An arginine stands out in this site on large ribosomal subunit protein bL9 from Acidimicrobiia. It sits in a helix just past a loop bearing two methionines, placing a positive charge beside a largely nonpolar stretch. The binder is a helical miniprotein of 94 residues. All structures and binding changes described here come from computational prediction, not laboratory measurement.

Target sequence: MKVVLRDNVDELGKKGDVVEVADGYARNFLIPAGKAFKSSAGAERQAERMRRSRELRDAKELADAQEMASRLVSTPIHIAARAGEEGKLFGSVTTADIVRAVAEQANIMMERKALDSDGIKELGSHMVTAKVHPEVEFPITVEVIAAE

Starting binder: SEAFEEIRKRVLELINEAIEGTEDEEERERLEKLRDIVEKIEYIDDPEDIDFYIVFLQKLVREMLEEVEDEELREALEEILEAAKELLEEARRQ

Folding the sequences together gives this model.
């Protein structure tokens, strides 16, 4: 039986996909649960609109991530931190500190969970990997300088 | 919370009104950036991140106020700033 998905369904497809499934699975689970409806000409036109809307959103998310990567790869981020002897910080520069500096210096909003860092504990130049999209991963250069 | 979301929507409304009243493309793009921030705040789970991005929003509005001469846009930005302060206060009550 062909059905149109109303939601993303693991192992079947995404919202708006037309998929063929076992008749019992459609009639006893997907359709009653509101996760799909039987394919028809009207249903397929609705599915096409849903698929196009999803494709536009996905493309925008990727483009936004690529723009972010392009800007940050070429823009060192500067963070002042207190240091003791031999350039060792009294604390650490955290992902929260990096996200704040990125916002202040590059006007880019980034989530802490996008950054791969255990904390920076020394002065100098450090590279922190950012993954802002499943397909977009790039380094951010963080320059840790001595605060007064 | 419902109070936080109500205030956030009011900030969005004020920004959208400012965008509609703004003809200068550079100023409109800056307002659209403010709108993007406020829209994304809805989906942020960590309270510390919410606090930071509201403070960041206020910083961007204050920077615009330092550069903008148009009295109508300045009044809109001041309204946005006051609503963002209310949003921050509500976030900190959570």

At the start, binder residues Asp46, Glu48 and Asp49 form salt bridges with target Arg112. The binder's Ile37, Lys40 and Tyr53 lie against target Met109, while its Phe52 and Phe56 meet the target helix around Ala103. Each round mutates the incumbent, the best design so far, and is judged against it.

Round 1 introduces Lys33Ile in binder helix 2, where the lysine donates a hydrogen bond to the backbone of target Asn107. The mutation is computed to be unfavorable and is dropped. The variant has no reliably modelled position on the target, so the cause is uncertain. Apart from losing the hydrogen bond, β-branched isoleucine may fit this part of the helix poorly.

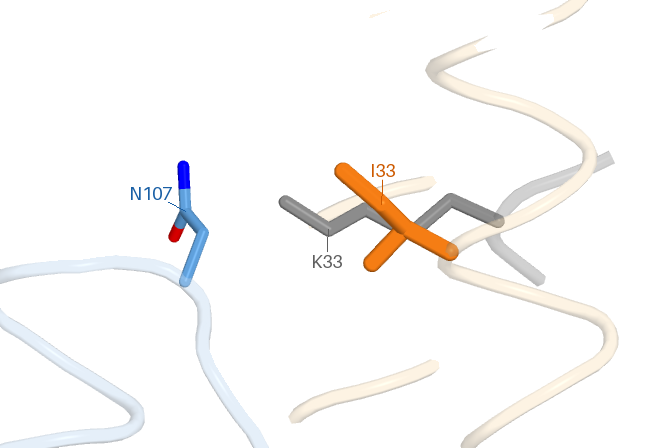
Lys33Ile beside target Asn107, with the old side chain gray, the new one orange and target residues blue, as in all close-ups. Throughout, dashed lines are the polar contacts of just the one model drawn; a bond that most other predictions lack is treated as absent in the text.

In round 2, Asp49Ser replaces a helix 3 aspartate that rests against target Arg112 and pairs with its charge. The computed effect is unfavorable, and the starting design stays. No dependable complex emerges, but a short, neutral serine cannot form the salt bridge, which plausibly explains the loss.

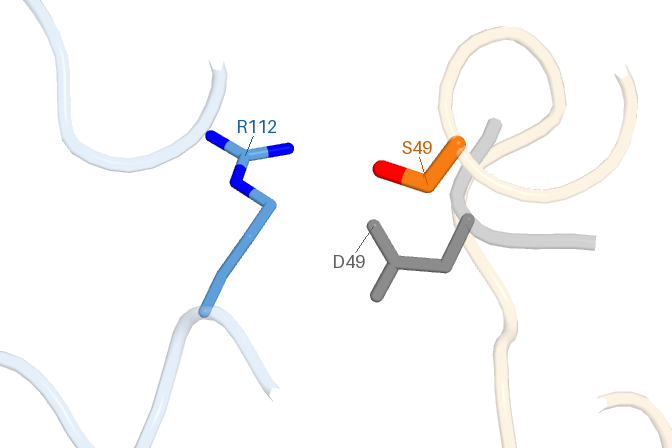
Asp49Ser with target Arg112.

Round 3 combines Lys33Phe, Ile44Val, Phe52Leu and Tyr53Phe. Beforehand, Lys33 bonds to the backbone of target Asn107, the loop residue Ile44 grazes target Met109, and Phe52 in helix 3 covers target Arg100 and Ala103. Its neighbor Tyr53 touches target Met109 and hydrogen-bonds to the backbone of Met110. Together the mutations are computed to be favorable, and all four pass into the new incumbent.

Phe33 now lies against target Asn107, Val44 meets target Glu111, and Phe53 spans target Met109, Met110 and Glu111, while Leu52 only brushes target Arg100 and Met109. Binder Glu48 settles against the arginine, Asp49 comes close to the like-charged target Glu111, and Lys40 leaves target Met109. Nonpolar packing along the target loop may outweigh the two lost hydrogen bonds, although no single mutation can be credited.

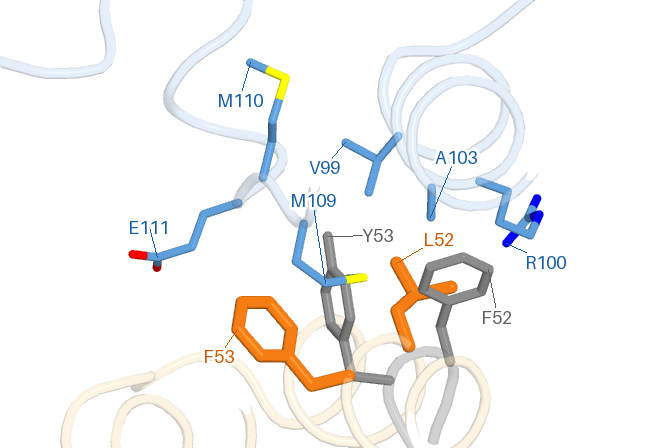
Tyr53Phe and Phe52Leu with target Val99, Arg100, Ala103 and Met109 through Glu111.

Round 4 makes Glu48Asp, Asp49Glu, Lys59Asp and Leu60Met, all in helix 3. Both original acids pair with target Arg112, Lys59 has only glancing contact with target Glu104, and Leu60 has no consistent partner. This set is computed to be strongly unfavorable and is discarded. Its binding mode is unresolved. Altered acid lengths could misalign the salt bridges, and Asp59 could repel target Glu104, but these effects cannot be separated.

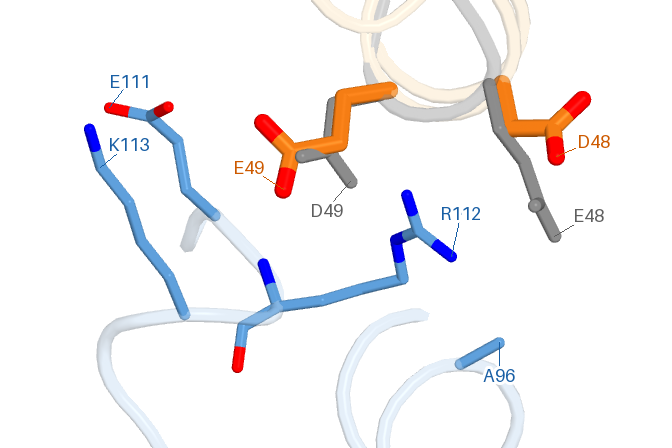
Asp49Glu and Glu48Asp, superimposed on the earlier design's pose, with target Ala96, Glu111, Arg112 and Lys113.

Round 5 tests Lys59Leu alone, changing the lysine at the edge of target Glu104. The computed outcome is strongly unfavorable, so Lys59 remains. The variant cannot be placed with confidence, and so faint an original contact does not explain so large a loss. Longer-range attraction between the lysine and the glutamate may contribute.

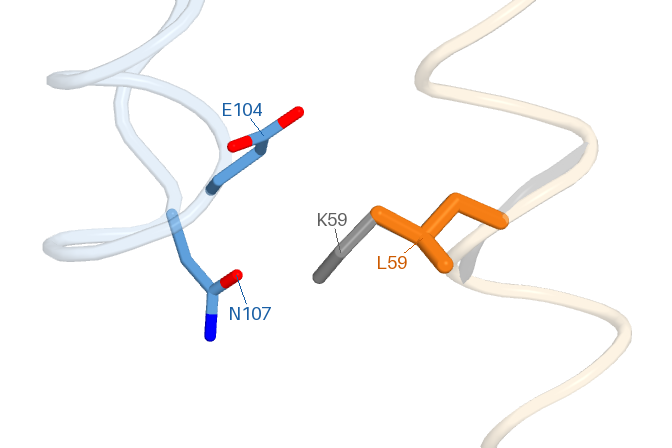
Lys59Leu, overlaid on the earlier design's pose, near target Glu104 and Asn107.

Glu48Leu, Asp49Gly, Leu52Phe and Phe56Leu make up round 6. In the incumbent, the two acids engage target Arg112, Leu52 skims target Arg100 and Met109, and Phe56 sits on target Ala103 and Met109. The combination is computed to be highly unfavorable and is not kept. No trustworthy arrangement is predicted. Removing two salt bridges is a likely cause, and glycine may also loosen helix 3.

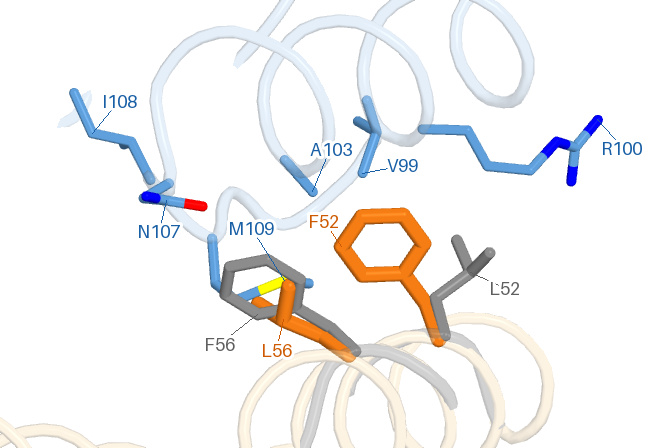
Phe56Leu and Leu52Phe, laid over the earlier design's pose, with target residues including Arg100, Ala103 and Met109.

Round 7 brings together Phe33Tyr, Asp46Glu, Phe56Met and Leu60Val. Phe33 contacts target Asn107, the loop residue Asp46 pairs with target Arg112, and Phe56 touches target Ala103 and Met109, whereas Leu60 makes no lasting contact. The result is computed to be strongly unfavorable, leaving the incumbent in place. Without a credible model of the complex, the loss cannot be assigned to the longer acid or to any of the other changes.

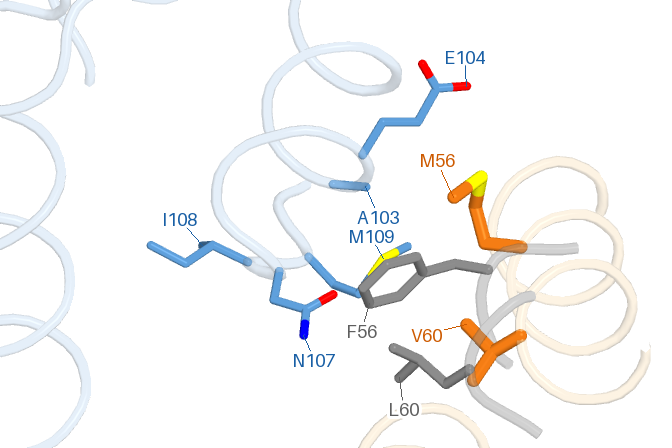
Phe56Met and Leu60Val with target Ala103, Glu104 and Asn107 through Met109.

Round 8 applies Phe33Gln, Asp49Tyr, Leu52Lys and Phe56Ile. On the target, the outgoing residues respectively touch Asn107; Glu111 and Arg112; Arg100 and Met109, lightly; and Ala103 and Met109. Computed to be markedly unfavorable, the set is rejected. Its contacts are undetermined. Tyrosine gives up a salt bridge and lysine puts a positive charge near target Arg100, either of which could hurt, but the round says little about any one mutation.

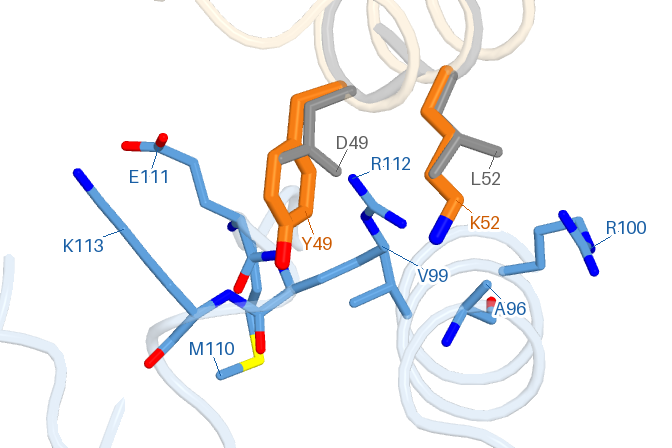
Asp49Tyr and Leu52Lys, superimposed on the earlier design's pose, with target residues including Arg100, Glu111 and Arg112.

In round 9, Asp46Pro replaces the loop aspartate that pairs with target Arg112. The mutation is computed to be strongly unfavorable, and the aspartate stays. The prediction settles on no clear interface. Proline both removes the charge and restricts the backbone, and either could disturb the loop's approach to the arginine.

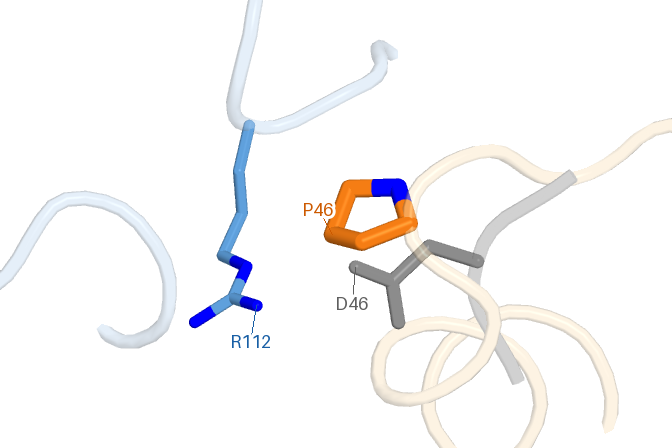
Asp46Pro next to target Arg112.

Round 10 enlarges the binder ring lying on target Ala103 and Met109 through Phe56Trp. Its computed effect is highly unfavorable, and the incumbent is unchanged. New contacts cannot be read reliably, but the indole is probably too bulky for the space between the target's helix and loop.

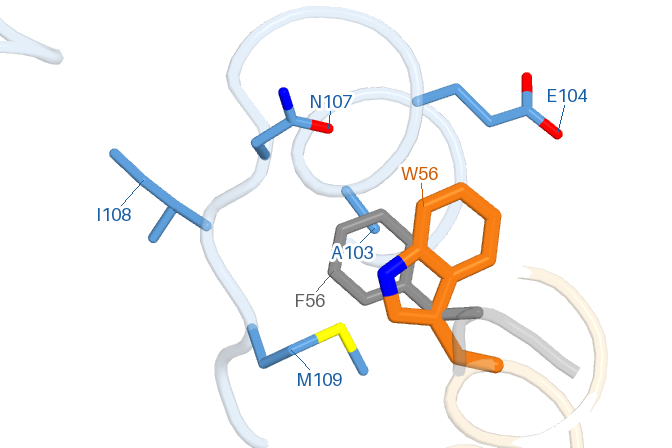
Phe56Trp with target Ala103, Glu104, Asn107, Ile108 and Met109.

Round 11 isolates Asp46Glu, adding one methylene to the loop acid that bridges to target Arg112. This is computed to be unfavorable and is not carried forward. Glu46 makes only marginal contact with the arginine, while binder Asp45 gains a salt bridge to target Lys113. Because the charge is conserved, the loss suggests that the placement of the carboxylate matters and that the new pair does not compensate.

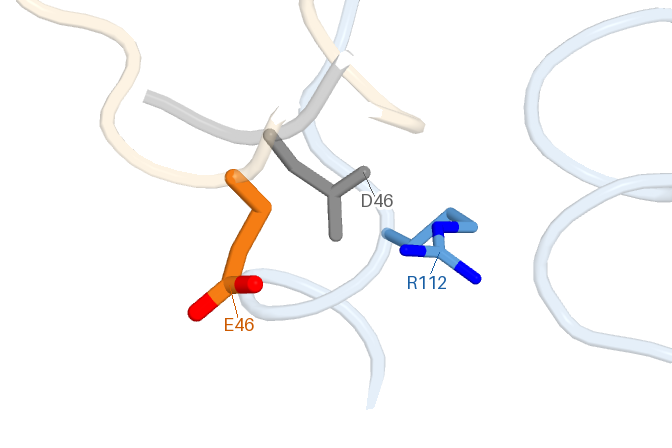
Asp46Glu beside target Arg112.

Round 12 exchanges the same partner of target Arg112 for a neutral amide, with Asp46Gln. The change is computed to be strongly unfavorable, so Asp46 is retained. No well-defined complex results. Glutamine resembles glutamate in length but fares worse, which suggests that charge matters here as well as reach.

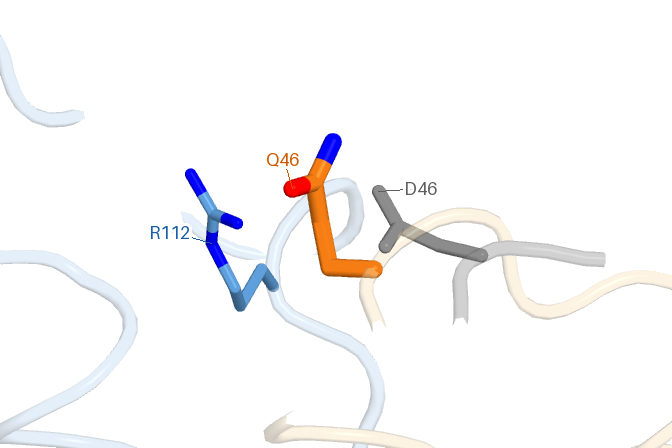
Asp46Gln alongside target Arg112.

Phe33Leu, in round 13, removes the helix 2 ring that leans on target Asn107. It is computed to be about neutral, and the incumbent keeps its phenylalanine. Leu33 has no persistent target contact, but binder Asp36 gains a salt bridge with target Lys60, and binder Tyr43 a hydrogen bond with target Arg57. Either the ring contributes little in this design, or the new polar contacts offset its loss.

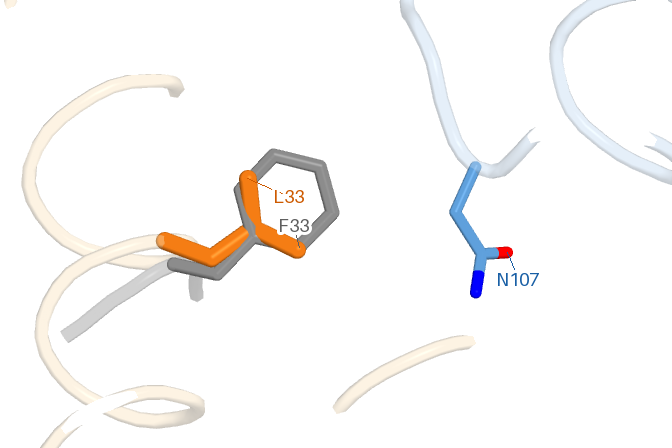
Phe33Leu near target Asn107.

Round 14 tests Phe56Ile alone, replacing the ring that covers target Ala103 and Met109. The mutation is computed to be strongly favorable, and the variant becomes the incumbent. Ile56 nestles against target Val99, Arg100 and Met109. Binder Phe33 now also reaches target Ala103 and Met109, and binder Leu52 reaches target Ala96. The smaller side chain seems to let its neighbors close onto the target, consistent with the poor result for tryptophan. In round 8, the accompanying mutations presumably masked this benefit.

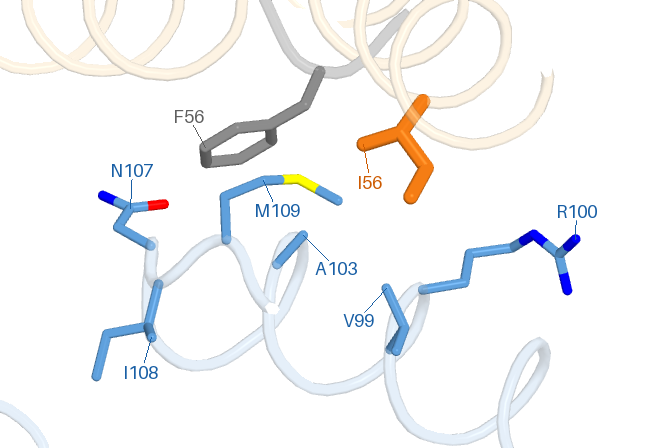
Phe56Ile with target Val99, Arg100, Ala103 and Asn107 through Met109.

Round 15 makes Lys59Leu in the new incumbent, where the lysine lies against target Glu104 and forms a salt bridge with it. The computed result is unfavorable, and Lys59 is kept. Leu59 contacts target Arg100 instead, which apparently does not make up for the lost charge pair.

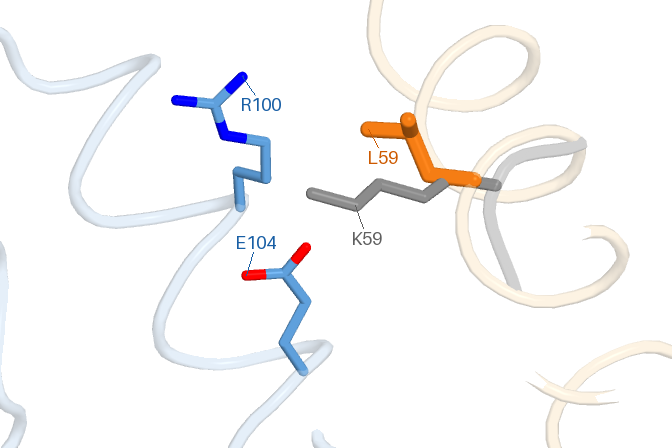
Lys59Leu with target Arg100 and Glu104.

In round 16, Phe53Ala trims the helix 3 ring that spans target Met109, Met110 and Glu111. The truncation is computed to be unfavorable and is set aside. Ala53 scarcely reaches target Met109. Binder Val44 loses its packing with target Glu111, as does Asp49 with target Arg112, although Ile56 gains target Ala103. The ring therefore seems both to cover the loop and to support nearby contacts.

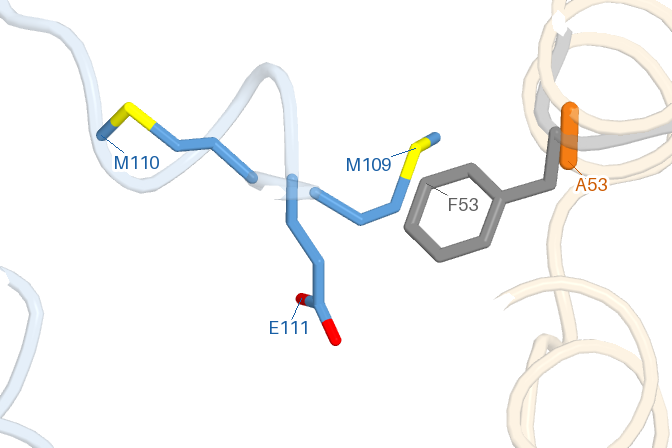
Phe53Ala with target Met109, Met110 and Glu111.

Round 17 substitutes that same ring, which lies along target Met109 through Glu111, with Phe53Pro. This mutation is computed to be strongly unfavorable, and Phe53 stays. Pro53 only grazes target Met109, and binder Val44 again parts from target Glu111. Binder Lys40, Asp45 and Ile56 gain contacts with target Met109, Lys113 and Ala103, respectively, and Asp49 escapes the like charge of target Glu111. Proline probably costs more than alanine because it also distorts helix 3.

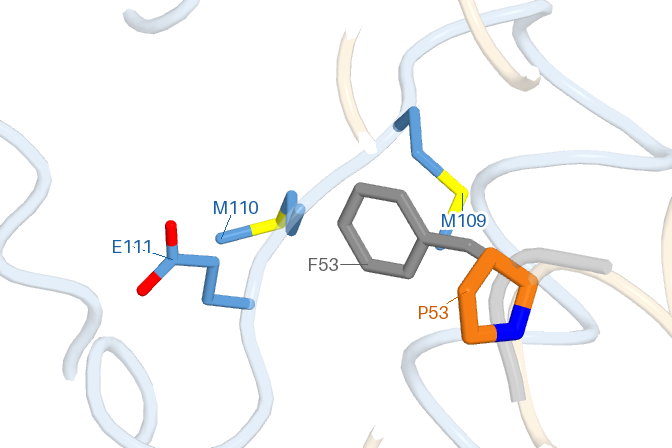
Phe53Pro beside target Met109, Met110 and Glu111.

The best design overall is that of round 14, carrying Lys33Phe, Ile44Val, Phe52Leu, Tyr53Phe and Phe56Ile. Relative to the start it is computed to be strongly favorable, and its interface is predicted with confidence.

Final binder: SEAFEEIRKRVLELINEAIEGTEDEEERERLEFLRDIVEKIEYVDDPEDIDLFIVILQKLVREMLEEVEDEELREALEEILEAAKELLEEARRQ

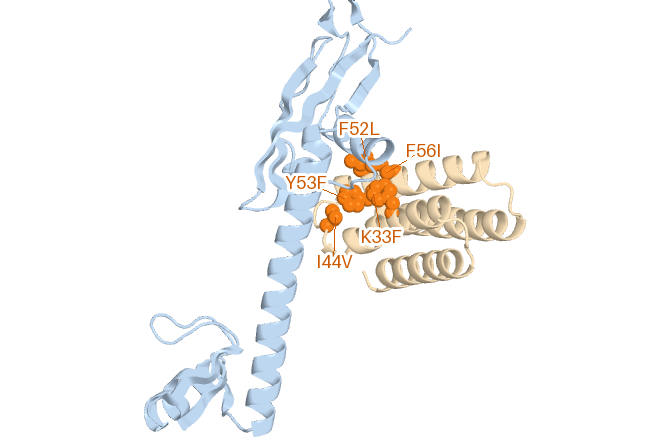
The whole final complex, with the target pale blue, the binder pale orange and the side chains that differ from the start as orange spheres.

The predictions favor a binder that surrounds target Arg112 with acids, here Asp46, Glu48 and Asp49. Position 46 does best with aspartate, since even glutamate loses the salt bridge. Position 49 prefers aspartate to serine, while Glu48 is never tested alone. Farther along helix 3, lysine at position 59 complements target Glu104 and outperforms leucine in both backgrounds.

Between these charged contacts, the predictions favor well-fitted nonpolar side chains around target Met109. These are a phenylalanine at binder position 53 along the target loop, and a compact isoleucine at 56 against target Val99 and Arg100. Binder Phe33, Ile37, Val44 and Leu52 complete the modelled packing, with less evidence for their individual needs, and leucine serves about as well at 33 in an earlier incumbent. The changes to avoid are neutralizing the acids facing the arginine, lengthening Asp46, removing the charge at 59, placing a large aromatic ring at 56, and replacing the ring at 53 with alanine or, above all, proline.